A phenylalanine at the end of a helix is the most distinctive residue of this site, the only bare aromatic ring among its side chains. The target is the CRISPR-associated endoribonuclease Cas2 from an unclassified Candidatus Margulisiibacteriota, and the binder is a nanobody. Every structure here is computed, and every change in binding is a prediction rather than a measurement.

Target sequence: MFVIVTFDIVQAPTRREMGRRIYRVAKVMKAFGHRVQKSVFECHLDNPQIETLKMRIMMEINIELGDNVRFYKVCNSCFEKIEVLGMEGVTEDQEVYIF

Starting nanobody: EVQLVESGGGLVQAGGSLRLSCAASGSTVSGKNMGWYRQAPGKQRVVVASIFSDGVTVYSNSVKGRFTISRDNAKNTVYLQMNSLKPEDTAVYYCWLLVSPSTDYWGQGTQVTVSS

A model of the two together, with the target as the first chain:
């Protein structure tokens, strides 16, 4: 089953802390899917694997600060019909200078 | 070429304990997302416990406090220690390994039967 996972990290004390929370969620997601936008991943998972992913993501987000994650379950034929205007991928190396 | 072999299942009385093993070959278990899933007769396969690449563990609510997932990198093996077993834990238990997005492997499963 295809699932599109989107996340919105809403509030943090600093821009650096917001960036770290986004980075941690994205790091979890990279093992499960392909990053197609900054906060959007396309995954090929079944329902038990989606439950595992949800449990893990809950450890990285803060619902009390308004963070949210959406799981759009998409049939295979519908997923193949996704249309893209513009560039299809995300360039990610902007955060490499954190060490 | 990657293979996962589960062992340690069997018949046990309620309140008892079992330890499941998942021995991997063709891939390392170190630094991988892995887990245990179970399927009871007539039901869907569900997550029991998972261990993530960074060592974080998660558990379903039905097993939390009773089951423990662990990893032995030297033996290339993942374990599920199951304590305080209940008849509701009766299922086929499957080991799962995620190598990369869209590339995962399943074991053939091991039967656990908990008698009341």
């Amino acid at each position: 089953m295809f699932v599109i996972v989107t996340f919105d990290i809403v509030q943090a004390p600093t821009r650096r802390e917001m960036g770290r929370r986004i980075y941690r969620v994205a790091k979890v997601m990279k093992a499960f899917g392909h990053r197609v936008q900054k906060s959007v991943f396309e995954c090929h998972l079944d329902n038990p694997q989606i439950e595992t992913l949800k449990m893990r993501i809950m450890m990285e987000i803060n619902i009390e600060l308004g963070d949210n994650v959406r799981f759009y379950k998409v049939c295979n034929s519908c997923f193949e019909k996704i249309e893209v205007l513009g560039m299809e991928g995300v360039t990610e190396d902007q955060e490499v200078y954190i060490f | 070429e990657v293979q996962l072999v589960e062992s340690g299942g069997g018949l046990v009385q309620a309140g008892g304990s079992l330890r499941l093993s998942c021995a991997a070959s063709g891939s390392t278990v170190s630094g991988k997302n892995m887990g245990w899933y179970r399927q009871a007769p007539g039901k869907q396969r569900v997550v029991v416990a998972s261990i993530f690449s960074d060592g974080v563990t998660v558990y379903s609510n039905s097993v939390k406090g009773r089951f423990t997932i662990s990893r032995d990198n030297a033996k290339n093996t993942v374990y599920l220690q199951m304590n305080s077993l209940k008849p509701e834990d009766t299922a086929v238990y499957y080991c799962w390994l995620l190598v990369s997005p869209s590339t995962d492997y399943w074991g053939q499963g091991t039967q656990v039967t908990v008698s009341s």

Numbering is sequential along each chain, with no antibody scheme. Swaps always belong to the binder, and the baseline is the best design so far.

The phenylalanine is target F32, initially surrounded by binder F52 from CDR2 and W96, L98 and P101 from CDR3. CDR2 also lies along the target helix bearing T52, M55, R56 and M59, while framework residues Y37 and R45 meet target P48.

The first variant combines S50T and P101Y. S50 grazes target T52, and P101 rests on target F32, G33 and H34. The prediction classes this mutant as affinity-enhancing, and it becomes the baseline. T50 sits more fully against target T52, probably through its added methyl. Y101 keeps proline's partners and forms a backbone-to-backbone hydrogen bond with target A31. Either swap could account for the gain.

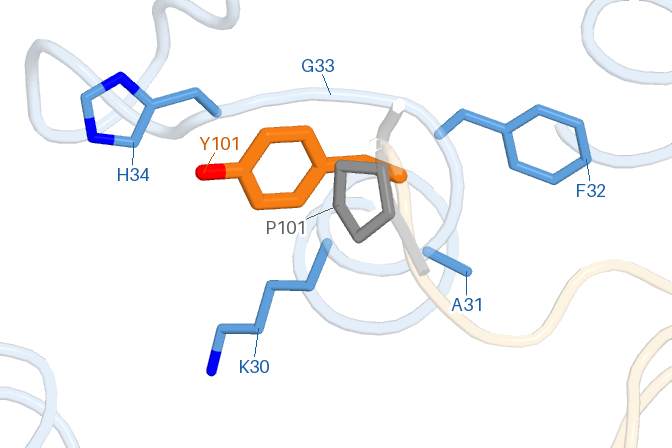
P101Y beside target K30 to H34, with the old side chain gray, the new one orange and target residues blue. Dashes in these pictures mark polar contacts in a single prediction; the discussion ignores those that don't recur across predictions.

T50N, V56W and T57Y all fall in CDR2, where T50 meets target T52, V56 meets target R56 and M59, and T57 brushes that methionine. The bottom line is much poorer predicted binding. No reliable placement emerges; two large rings may crowd the helix, or asparagine may be too polar at 50.

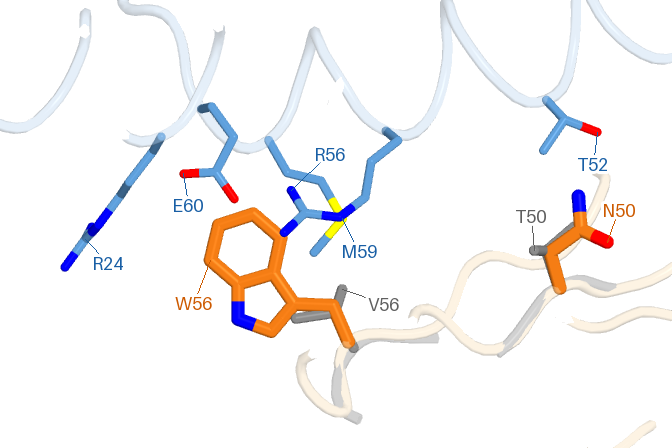
V56W and T50N overlaid on the earlier pose, near target T52, R56 and M59.

V56I lengthens the side chain against target R56 and M59, while Y59M replaces a ring that skims target M55. This mutant should bind far less avidly than the baseline. Both new residues keep the old partners, so the contacts do not explain the loss.

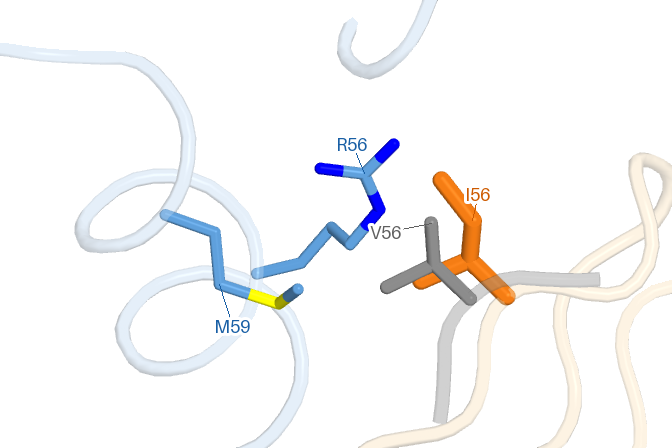
V56I beside target R56 and M59.

F52N and Y101V replace two rings, one against target F32 and R56, the other over target A31 to H34. Modelled binding worsens sharply, and the complex becomes uncertain. Asparagine would offer the target's phenylalanine much less nonpolar surface, though the valine may also contribute.

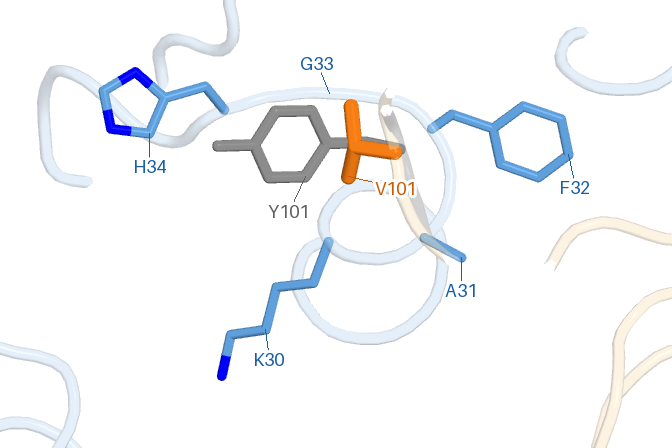
Y101V overlaid on the earlier pose, near target K30 to H34.

F52L, V56Y and L98Y alter the contacts with target F32 and R56, R56 and M59, and A31 and F32, respectively. The variant is predicted to perform far worse than the baseline, with no dependable binding geometry. Shrinking one hydrophobic side chain while enlarging two plausibly spoils the fit.

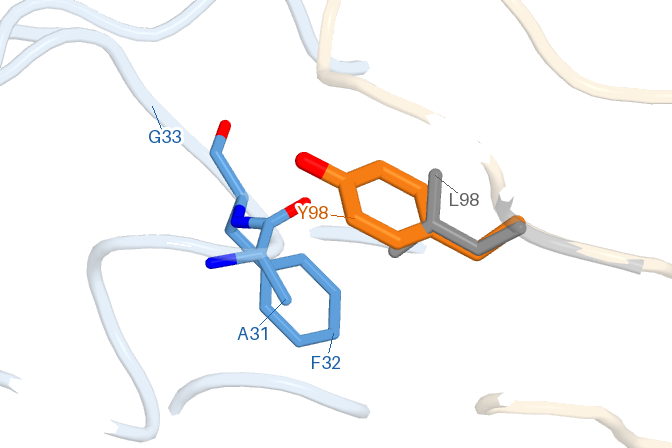
L98Y overlaid on the earlier pose, near target A31, F32 and G33.

V58T and Y101N change the valine against target M55 and R56 and the tyrosine over target A31 to H34. The computed classification is strongly affinity-reducing, and the nanobody's position is unresolved. Threonine has valine's shape but trades a methyl for a hydroxyl, which may be costly beside methionine; asparagine also gives up ring surface.

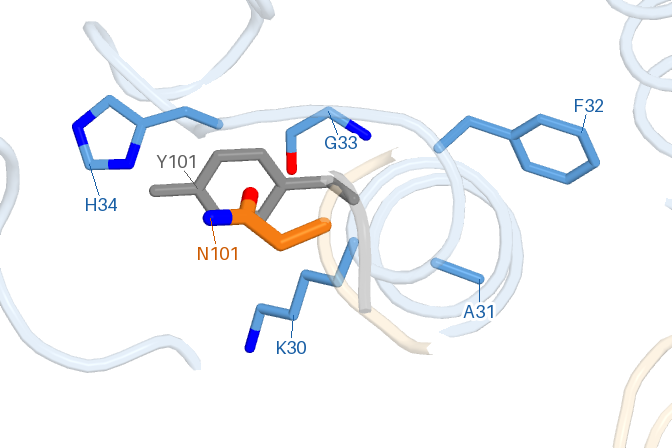
Y101N near target K30 to H34.

T50S and Y101P restore the starting residues facing target T52 and A31 to H34, and S102T changes a serine with no lasting contact. The net result is much poorer predicted binding. The nanobody shifts: S50 meets target M55, P101 only grazes target P48 and Q49, and T102 lies against Q49. As the sole difference from the starting sequence, T102 probably drives this rearrangement.

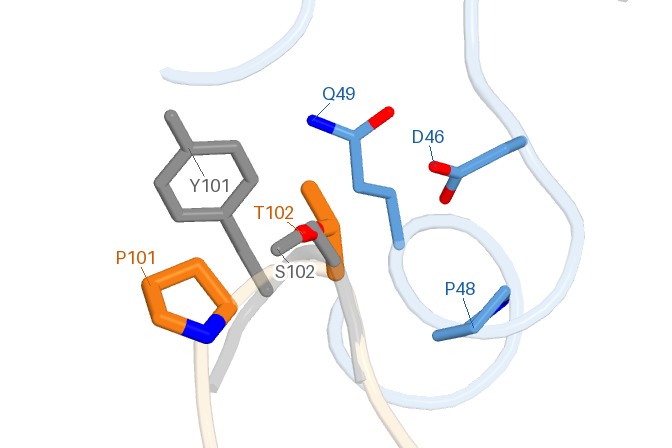
Y101P and S102T near target D46, P48 and Q49, with the old binder overlaid on the new pose.

T50G strips away the side chain touching target T52, and D54Y replaces the aspartate salt-bridged to target R56. The mutant should bind much less avidly than the baseline. Its placement is unreliable, but tyrosine cannot supply the negative charge, and glycine probably leaves a gap.

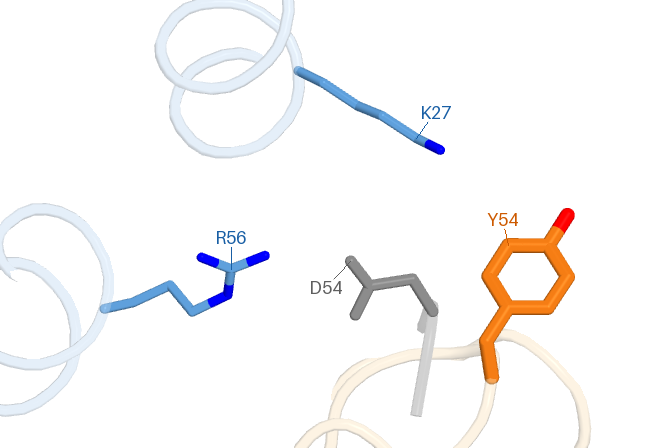
D54Y overlaid on the earlier pose, near target K27 and R56.

F52L and Y101E replace the rings that approach target F32 from CDR2 and CDR3. Computed binding falls steeply, leaving no trustworthy arrangement. Leucine lacks a flat aromatic face, and a charged glutamate may be poorly suited to lying over the target's ring.

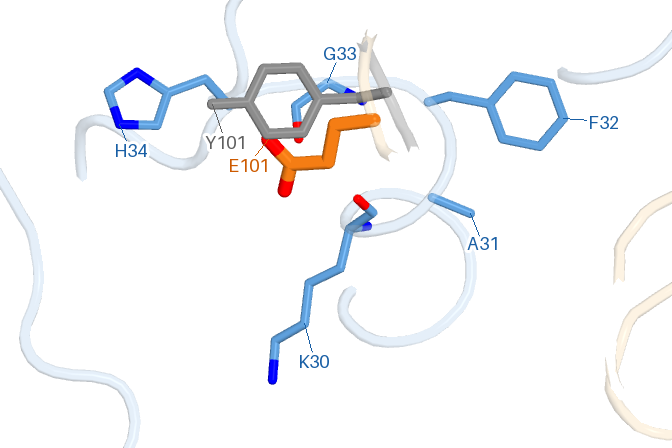
Y101E overlaid on the earlier pose, near target K30 to H34.

F52I and Y101T change the same two positions, joined by Y59F at the light contact with target M55. This variant is expected to perform far below the baseline, and its docking is uncertain. Y59F removes only a hydroxyl, so the lost rings are likelier causes, though none is isolated.

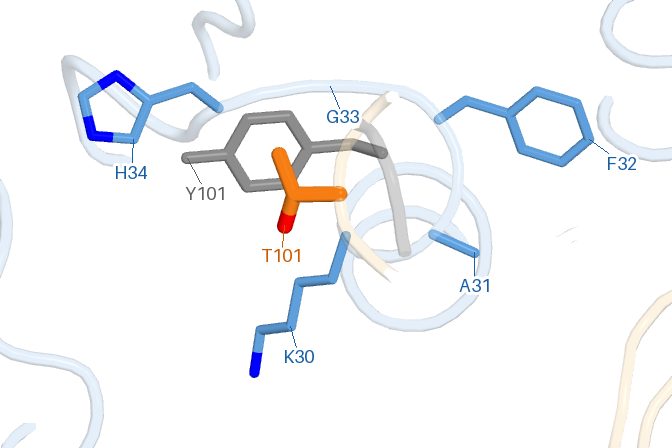
Y101T overlaid on the earlier pose, near target K30 to H34.

T57L and Y59I alter glancing contacts with target M59 and M55, while D104K replaces the CDR3 aspartate hydrogen-bonded to target Q49. The prediction is strongly affinity-reducing, with no well-defined complex. Lysine reverses the charge and cannot accept a hydrogen bond from glutamine, which may explain part of the loss.

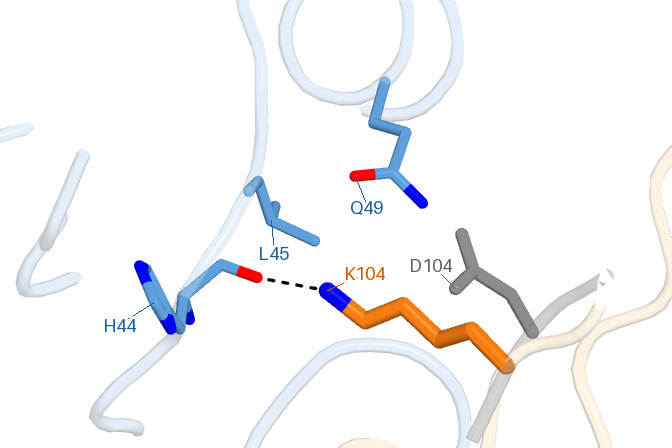
D104K near target H44, L45 and Q49.

G31N in CDR1 and S102G in CDR3 change residues with no persistent contact, while Y101P replaces the tyrosine over target A31 to H34. The bottom line is improved predicted binding, and this becomes the baseline, with T50 retained. P101 covers target A31, F32, G33 and H34 without the backbone hydrogen bond. Neither N31 nor G102 makes steady contact, so any benefit is probably indirect. Glycine's flexibility may let proline settle here, whereas it sat elsewhere in the variant with T102 and S50.

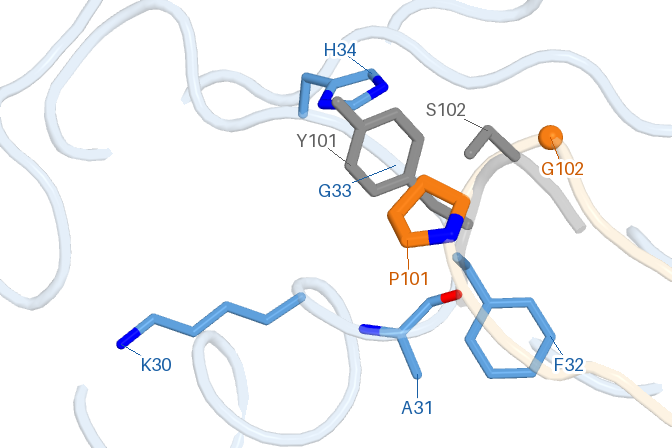
Y101P and S102G near target K30 to H34.

N33T and L98G both face target A31 and F32, the CDR1 asparagine lightly and the leucine closely. The mutant should bind far less avidly than the new baseline. No credible placement results; deleting leucine's side chain probably opens a hole beside the target's ring.

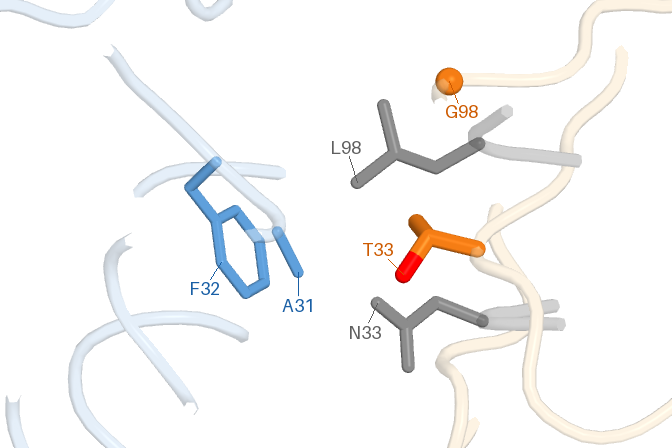
L98G and N33T near target A31 and F32.

F52Y adds a hydroxyl to the ring against target F32 and R56, and S100Y enlarges a serine that brushes target A31. Modelled binding worsens greatly, and the orientation is unresolved. The hydroxyl may be hard to bury, or Y100 may disturb CDR3.

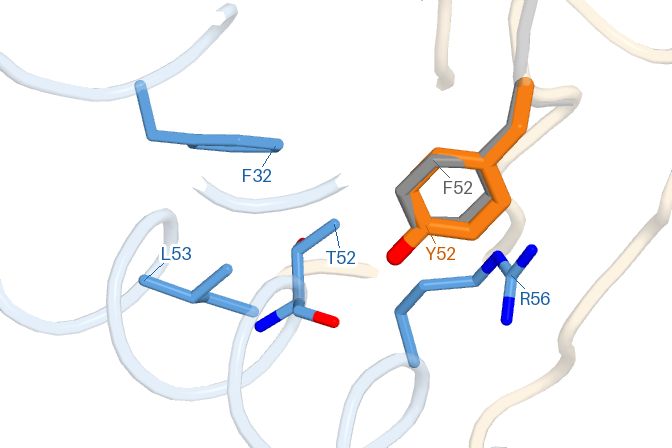
F52Y overlaid on the earlier pose, near target F32, T52 and R56.

D54W, Y59K and P101R replace the salt bridge to target R56, the light touch on target M55 and the cover over target A31 to H34. Predicted performance is far worse than the baseline's, without a stable placement. Losing an acid and adding two bases plausibly suits a site bearing lysine and arginine poorly.

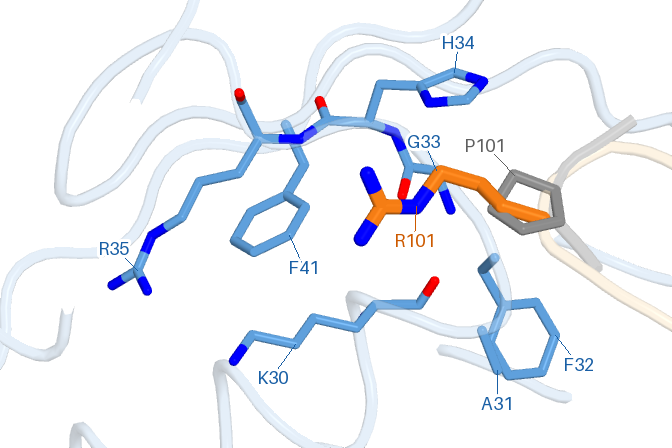
P101R overlaid on the earlier pose, near target K30 to R35 and F41.

F52Q, W96T and D104N change the residues meeting target F32 and R56, F32 and Q49, and Q49, respectively. The computed effect is strongly affinity-reducing, and the interface cannot be located reliably. Two aromatic neighbors of the target's phenylalanine become smaller and polar, probably outweighing the milder change at 104.

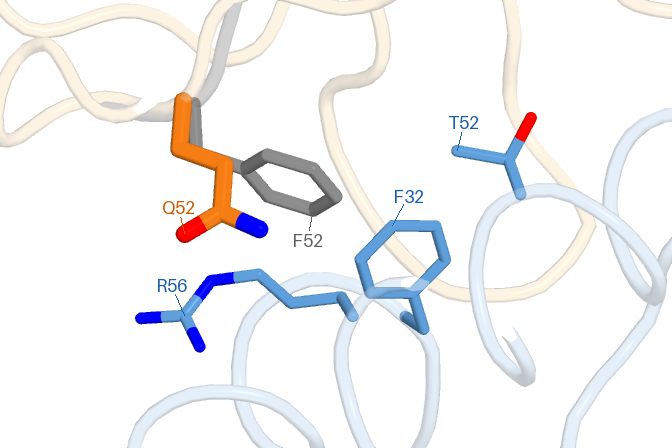
F52Q overlaid on the earlier pose, near target F32, T52 and R56.

V58L lengthens the side chain against target M55 and R56, and L98I moves the branch point of the one against target A31 and F32. The upshot is poorer predicted binding. L58 additionally reaches target M59 and binder N33 closes on target F32, but I98 keeps only F32, losing A31. Shape seems to matter even when hydrophobic character is preserved.

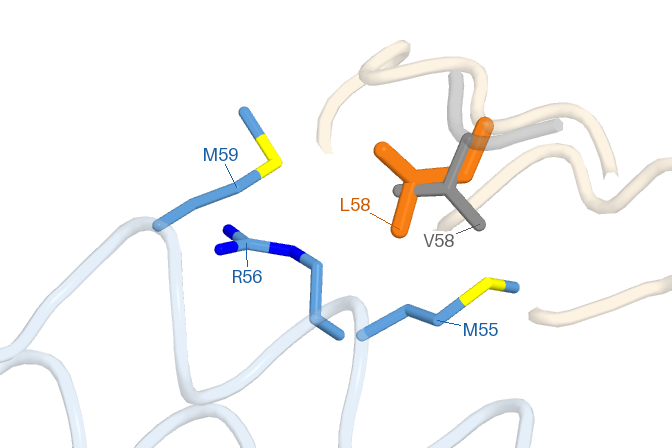
V58L beside target M55, R56 and M59.

W96E replaces the indole against target F32 and Q49, and P101Q the proline over target A31 to H34. The mutant should bind much less avidly than the baseline, and its geometry is uncertain. Both swaps put flexible polar chains where rigid rings covered the target, probably weakening hydrophobic packing.

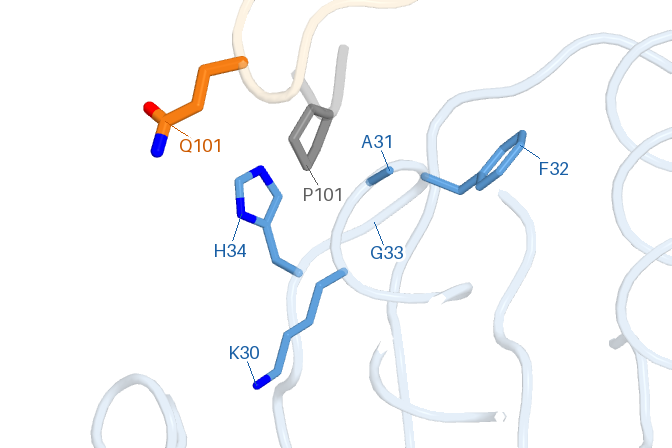
P101Q overlaid on the earlier pose, near target K30 to H34.

F52N, V58F and D104R alter the contacts with target F32 and R56, M55 and R56, and Q49, respectively. Predicted binding drops heavily, with no convincing complex. Lost aromatic packing, crowding at 58 and charge reversal at 104 could each contribute.

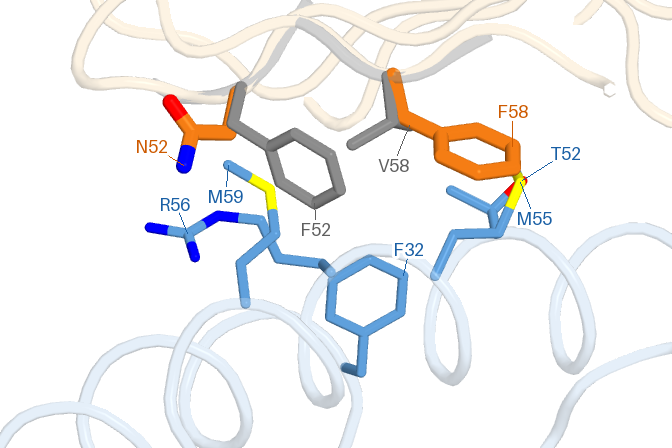
V58F and F52N overlaid on the earlier pose, near target F32, T52, M55, R56 and M59.

The best design overall carries G31N, S50T and S102G. It is predicted to bind better than the start, and its modelled interface is moderately confident.

Final nanobody: EVQLVESGGGLVQAGGSLRLSCAASGSTVSNKNMGWYRQAPGKQRVVVATIFSDGVTVYSNSVKGRFTISRDNAKNTVYLQMNSLKPEDTAVYYCWLLVSPGTDYWGQGTQVTVSS

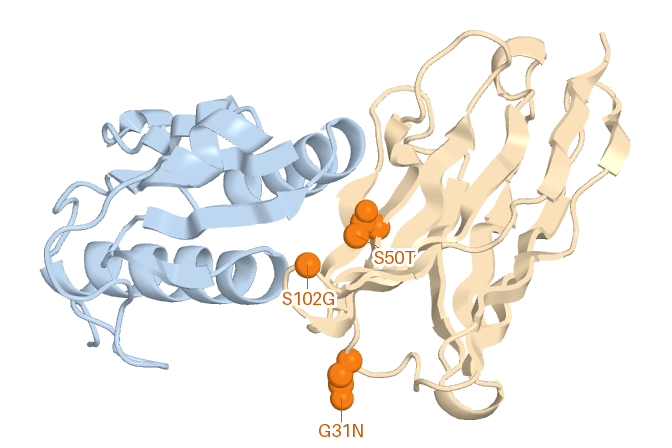
The final complex, with the target pale blue, the binder pale orange and side chains differing from the start as orange spheres.

The predictions favor enclosing target F32 with binder F52, W96, L98 and proline at 101, where tyrosine also serves in one setting. Along the target helix, they favor compact side chains: binder T50 against target T52, and binder V56 and V58 against target M55, R56 and M59. Acidic binder D54 and D104 provide the salt bridge to target R56 and the hydrogen bond to target Q49. The framework completes the interface, with Y37 meeting target P48 and hydrogen-bonding to target T52, V47 against target M55 and W106 against target Q49.

They disfavor replacing binder F52 or Y59, shrinking W96 or L98, enlarging V56 or V58, losing either aspartate, and putting threonine at 102, where the best design has glycine. Because every variant combines swaps, these preferences are better supported as a pattern than position by position.